# Antibody Fv design against a Bacillaceae cupin

Target, a cupin from Bacillaceae: MNIFKLTGKHITHYHSNVHSFPLALTRDAAHIQLMTLQKGNKIGLHRATTPQRLYCVSGLLEVRNESSIELVKPYHCVQWEQGELHETIALEDAQLIVIETNSFH

Starting Fv, with each chain numbered sequentially: VH: EVQLQQSGAELVKPGASVKLSCTASGFDLEDYPMHWVKQRPEQGLEWIGRIVAIIDETKYDPKFQGKATITADTSSNTAYLQLSSLTSEDTAVYYCARLNADSYWGQGTTLTVSS VL: DIVLTQSQKFMSTSVGDRVSVTCKASQNDDGIVAWYQQKPGQSPKALIYSYSKRVSGVPDRFTGSGSGTDFTLTISNVQSEDLAEYFCQQQDFDGVTFGGGTKLEIK

All structures and effects described here were predicted by computation, and none was measured experimentally.

## 1. VL I32Y/S50L

VL I32 in CDR-L1 lay against target R64 and the E66–I69 stretch, while VL S50 in CDR-L2 hydrogen-bonded to S67 and the E66 backbone. The candidate underperformed badly in silico and could not be placed reliably on the target. Both larger side chains may have crowded this loop, and leucine cannot replace serine's hydrogen bonds.

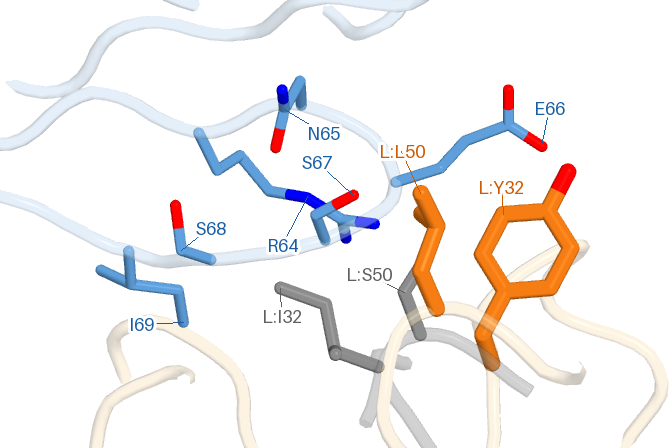
VL I32Y/S50L laid onto the parent's pose near target R64–I69, with old side chains gray, new ones orange and target residues blue. Each close-up shows one of several predicted models, with close polar atoms joined by dashes; a bond that most other predictions lack is treated as absent in the text.

## 2. VH V52P/E57V

In CDR-H2, VH V52 contacted target L71 and L91, and VH E57 grazed K39. The modelled interface deteriorated sharply. VH V57 reached target E92 and VH R50 paired with E62, but both VH P52 and VH I55 lost touch with L91. Uncovering that leucine probably outweighed the gains, though neither mutation was tested alone.

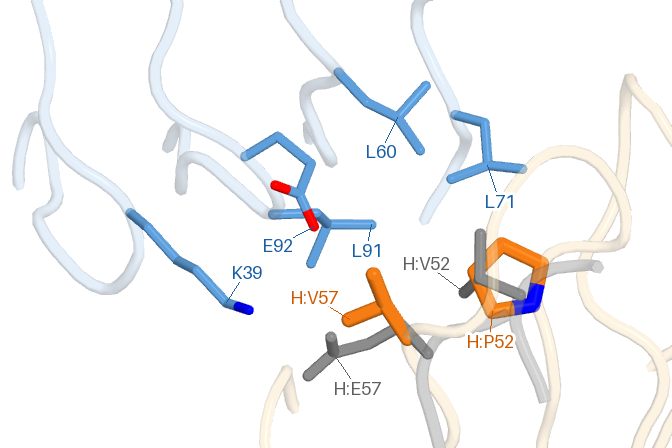
VH V52P/E57V with target K39, L60, L71, L91 and E92.

## 3. VH Y32L

VH Y32 in CDR-H1 only brushed target E70 and L71. With leucine there, the candidate performed on a par with the parent sequence, which was kept. VH L32 still skimmed L71, and contacts shifted elsewhere to no net effect. The tyrosine ring apparently contributed little.

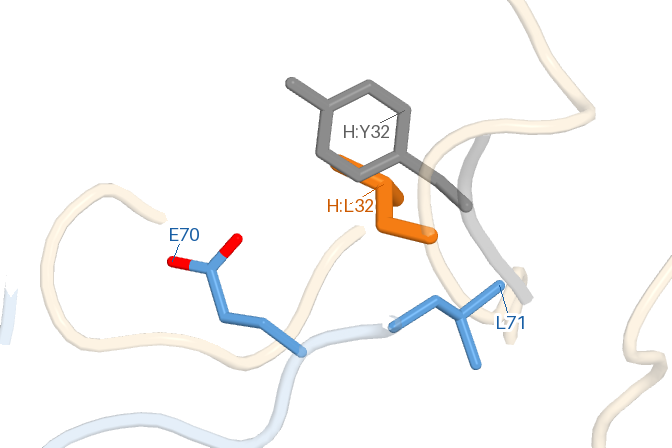
VH Y32L with target E70 and L71.

## 4. VH E30M/VL F93D

VH E30 in CDR-H1 lay at the fringe of target L71 and K73. VL F93 in CDR-L3 rested across target E62–R64, I69 and E87–I89. This pair was expected to reduce affinity greatly, and no dependable binding geometry emerged. The likelier cause was exchanging a well-surrounded ring for a short acid near two target glutamates, although the methionine could have contributed.

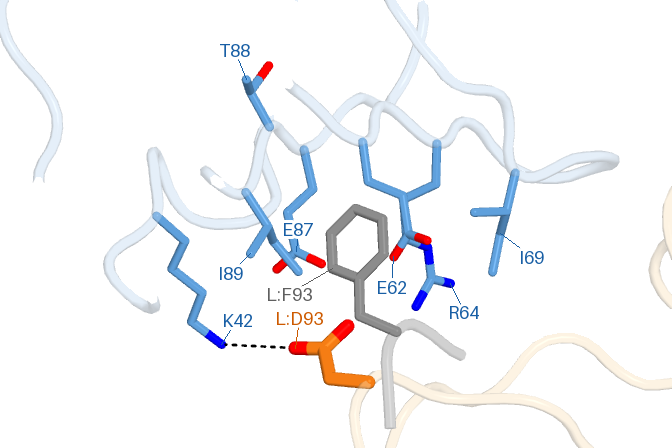
VL F93D with target K42, E62, R64, I69 and E87–I89.

## 5. VH I54Y

VH I54 in CDR-H2 sat against target L60 and K73. The tyrosine candidate outperformed the parent sequence in silico and replaced it. VH Y54 kept both contacts and extended to target P74. Its broad ring probably covered more of the surface formed by leucine, proline and the hydrocarbon stem of lysine.

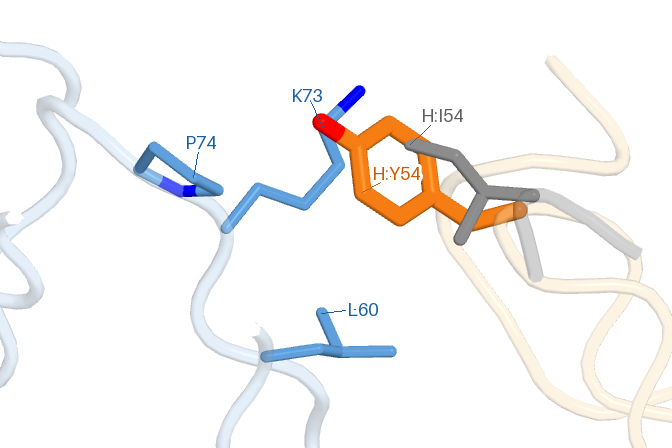
VH I54Y with target L60, K73 and P74.

## 6. VH Y54D

Aspartate replaced the new VH Y54, which spanned target L60, K73 and P74. The modelled interface deteriorated, so tyrosine stayed. VH D54 hardly reached L60 or K73 and formed no salt bridge with the lysine. Together with isoleucine and tyrosine, this suggested that the position rewarded nonpolar coverage more than a complementary charge.

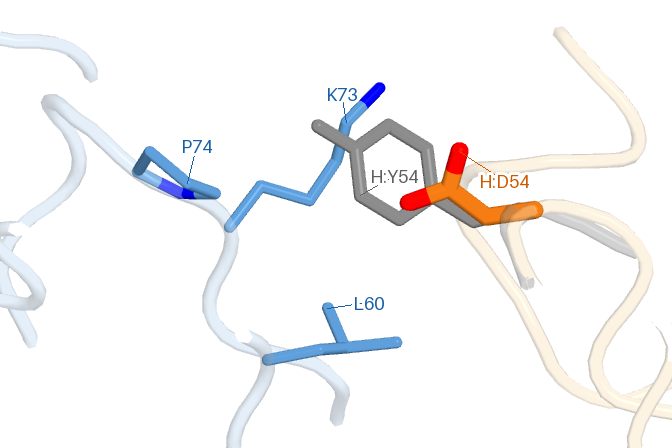
VH Y54D with target L60, K73 and P74.

## 7. VL G31Q/F93Y

VL G31 in CDR-L1 made only glancing contact with target R64, whereas VL F93 lay among E62–R64, I69 and E87–I89. The candidate underperformed by a wide margin in silico, and its position on the target was uncertain. The added hydroxyl may not have fitted, or the loop may have needed glycine's small size and flexibility. The two effects could not be separated.

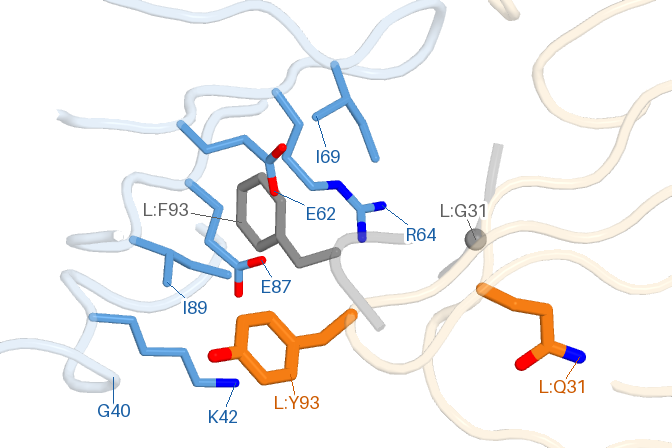
VL G31Q/F93Y with target G40, K42, E62, R64, I69, E87 and I89.

## 8. VH P33I

VH P33 in CDR-H1 touched target L71. Isoleucine was expected to enhance affinity and was carried forward. VH I33 contacted both L71 and E62, VH R50 formed a salt bridge with E62, and VH N100 met S68 and hydrogen-bonded to the I69 backbone, while VL S50 lost its close fit against S67. Replacing the rigid proline may have let the heavy-chain loops settle more closely. The salt bridge alone seemed insufficient, since candidates 2 and 3 also had it.

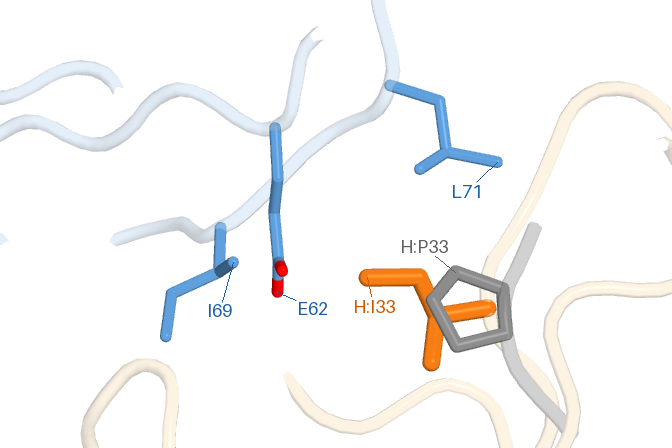
VH P33I with target E62, I69 and L71.

## 9. VL F93R

VL F93, lying across target E62–R64, I69 and E87–I89, was changed by itself to arginine. The candidate underperformed the parent sequence in silico. VL R93 retained only the I89 contact and brought its positive charge close to target K42. Lost ring contacts and charge repulsion probably both mattered, despite the glutamates nearby.

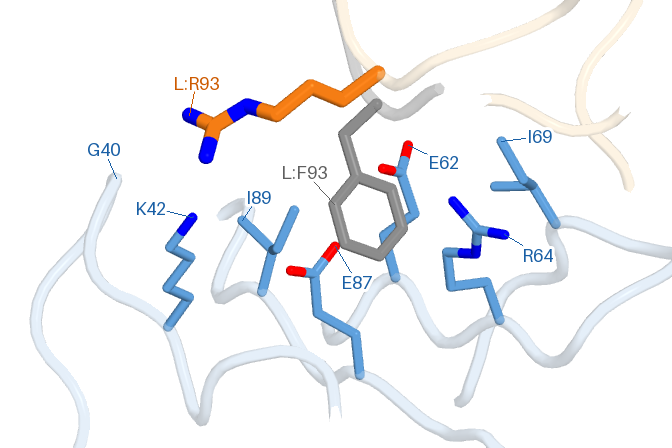
VL F93R with target G40, K42, E62, R64, I69, E87 and I89.

## 10. VH E30T/Y32H

Both CDR-H1 residues were marginal contacts, VH E30 with target L71 and K73, and VH Y32 with E70 and L71. The modelled interface improved, and this candidate became the parent sequence. VH T30 hydrogen-bonded to K73 and VH H32 to E70. Shorter polar side chains seemed better placed to meet these charged partners, although the gain could not be divided between them.

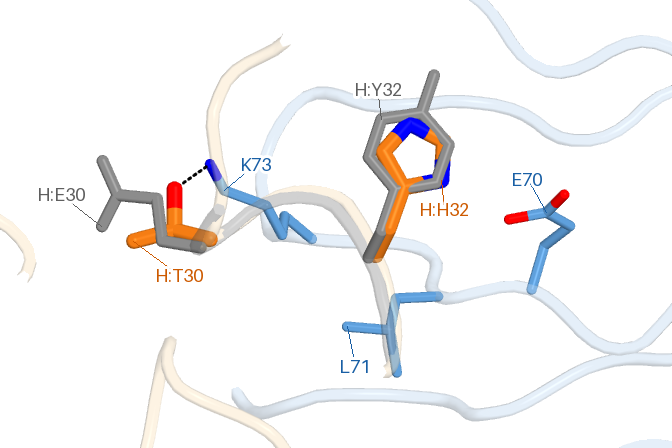
VH E30T/Y32H with target E70, L71 and K73.

## 11. VL D30N

VL D30 in CDR-L1 leaned on target L45 and made a backbone hydrogen bond to R64. Asparagine left the predicted affinity essentially unchanged and was not adopted. Both contacts survived, though VL S50 lost a hydrogen bond to target E66. The negative charge appeared dispensable when a similarly shaped residue took its place.

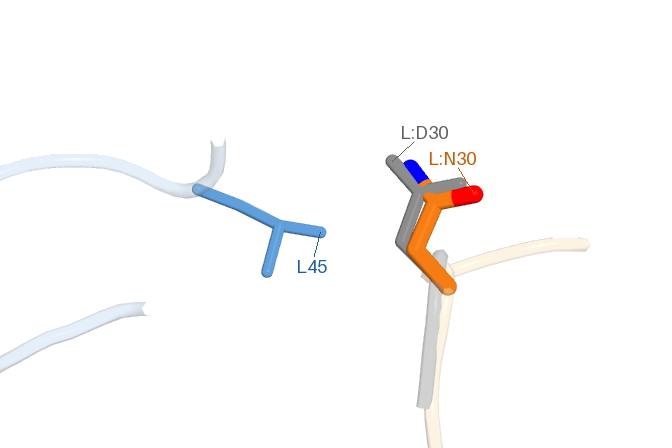
VL D30N with target L45.

## 12. VH A101E/VL D30N

VH A101 in CDR-H3 shared a backbone-to-backbone hydrogen bond with target S67, and VL D30 contacted L45 and R64. In silico, the candidate matched the parent sequence, which was retained. VH E101 rested against S67 without that bond, and VL N30 preserved its contacts. VL S50 moved its hydrogen bond to the E66 backbone and touched S67, so small gains and losses may have cancelled.

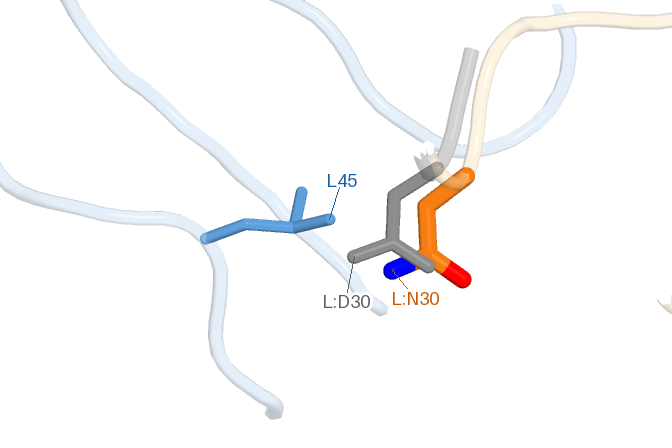
VL D30N with target L45.

## 13. VL I32P

VL I32 ran along target E66, S67, S68 and I69. Proline was expected to reduce affinity and was dropped. VL P32 reached only E66 and S67, and the hydrogen bonds from VL D30 to R64 and VL S50 to E66 disappeared. Proline probably covered too little of the target loop and also altered the CDR-L1 backbone.

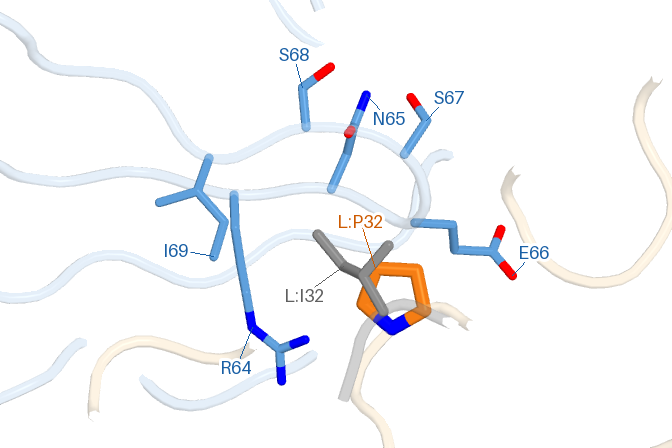
VL I32P with target R64–I69.

## 14. VL D92N

VL D92 in CDR-L3 had only a faint contact with target I69. The modelled interface neither improved nor deteriorated, so aspartate remained. VL N92 was equally peripheral, suggesting that charge mattered little here. The hydrogen bond between VL S50 and target E66 again vanished without evident cost.

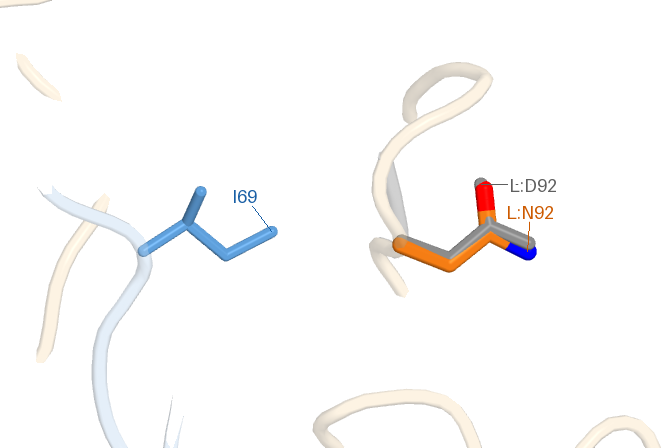
VL D92N with target I69.

## 15. VH T30V

VH T30 hydrogen-bonded to target K73, and valine substituted a methyl group for its hydroxyl. This candidate underperformed in silico, and threonine was kept. VH V30 merely grazed L71 and K73. Because the two side chains are nearly the same shape, the lost hydrogen bond was the most likely cause.

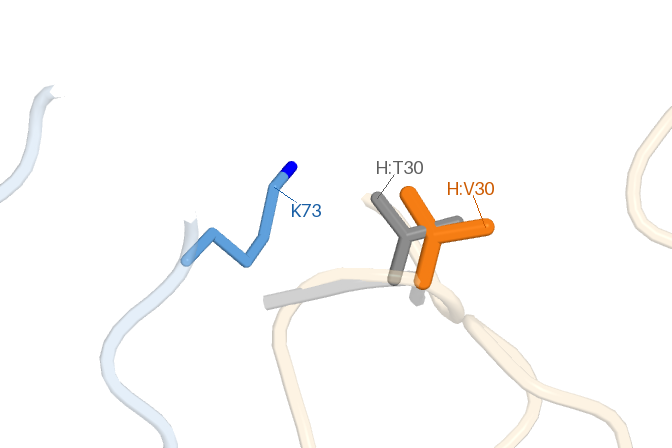
VH T30V with target K73.

## 16. VH A101R/VL I32P

VH A101 bonded through its backbone to target S67, while VL I32 covered E66–I69. The modelled interface deteriorated. VH R101 only skimmed S67 and S68, VL P32 touched just E66, VL D30 lost L45 and R64, and VL S50 lost its bond to E66. Proline had already been unfavorable alone, so the arginine's own effect remained unclear.

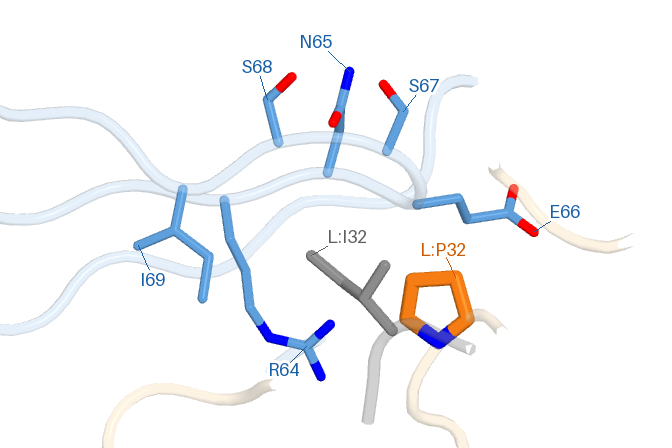
VL I32P with target R64–I69.

## 17. VH I33V

VH I33, in contact with target E62 and L71, was shortened to valine. Predicted affinity stayed about level, and the parent sequence kept isoleucine. VH V33 held L71 but no longer reached E62. The earlier gain over proline therefore probably depended little on this side chain touching E62, and more on a branched nonpolar residue or a freer backbone.

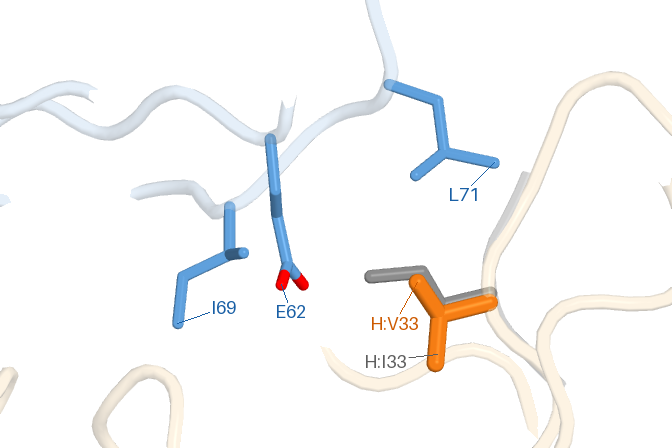
VH I33V with target E62, I69 and L71.

## 18. VL D30N/I32P

In CDR-L1, VL D30 contacted target L45 and R64, and VL I32 lay along E66–I69. Changing both was expected to reduce affinity. VL N30 made no lasting contact, and VL P32 met only E66. Asparagine had been neutral alone and proline unfavorable, which pointed to proline loosening the loop's hold.

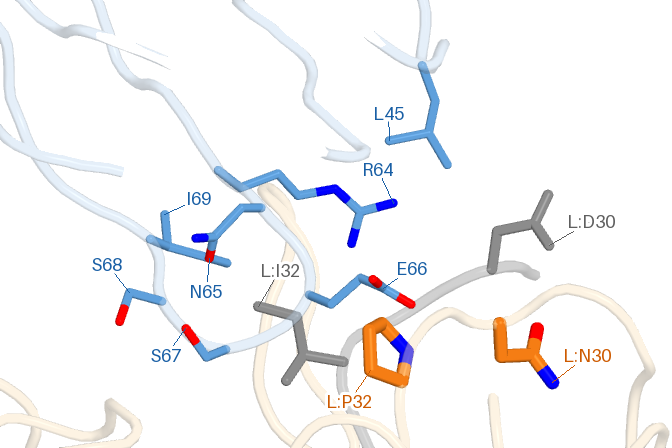
VL D30N/I32P with target L45 and R64–I69.

## Final design and target preferences

Candidate 10 was the best overall. It carried VH E30T/Y32H/P33I/I54Y with an unchanged VL, far outperformed the starting Fv in silico, and had a confidently predicted interface.

Final sequence: VH: EVQLQQSGAELVKPGASVKLSCTASGFDLTDHIMHWVKQRPEQGLEWIGRIVAYIDETKYDPKFQGKATITADTSSNTAYLQLSSLTSEDTAVYYCARLNADSYWGQGTTLTVSS VL: DIVLTQSQKFMSTSVGDRVSVTCKASQNDDGIVAWYQQKPGQSPKALIYSYSKRVSGVPDRFTGSGSGTDFTLTISNVQSEDLAEYFCQQQDFDGVTFGGGTKLEIK

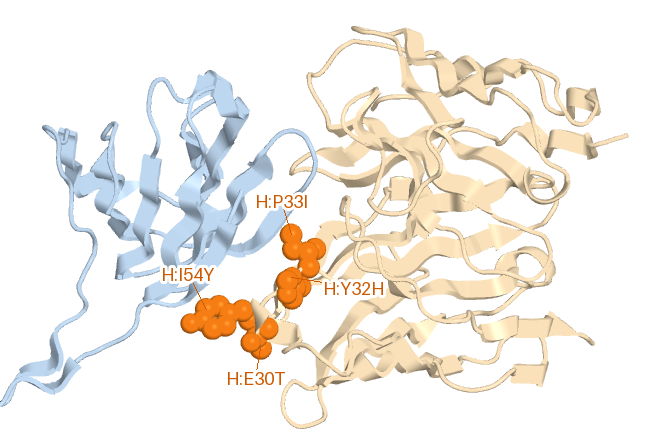
The final complex, with the target pale blue, the Fv pale orange and side chains that differ from the start as orange spheres.

The predictions favored nonpolar coverage of target L60, L71, P74 and L91. This came from an aromatic ring at VH 54, isoleucine or valine at VH 33, and the original VH V52 and I55. Around that patch they favored matched polar partners, with VH T30 and D31 meeting target K73, and VH H32 and N100 meeting E70. The final model also paired VH R50 with target E62, VH E57 with K39, and VL K53 with E66.

On the light chain, the predictions favored keeping VL F93 across the target strands at E62–R64 and E87–I89, and VL I32 along E66–I69. Either aspartate or asparagine served at VL 30 and VL 92.

Changes to avoid were proline at VL 32, arginine at VL 93, aspartate at VH 54 and removal of the hydroxyl at VH 30. The largest predicted losses came from paired mutations that added bulk beside the target's E66–S68 loop, uncovered target L91 or replaced VL F93.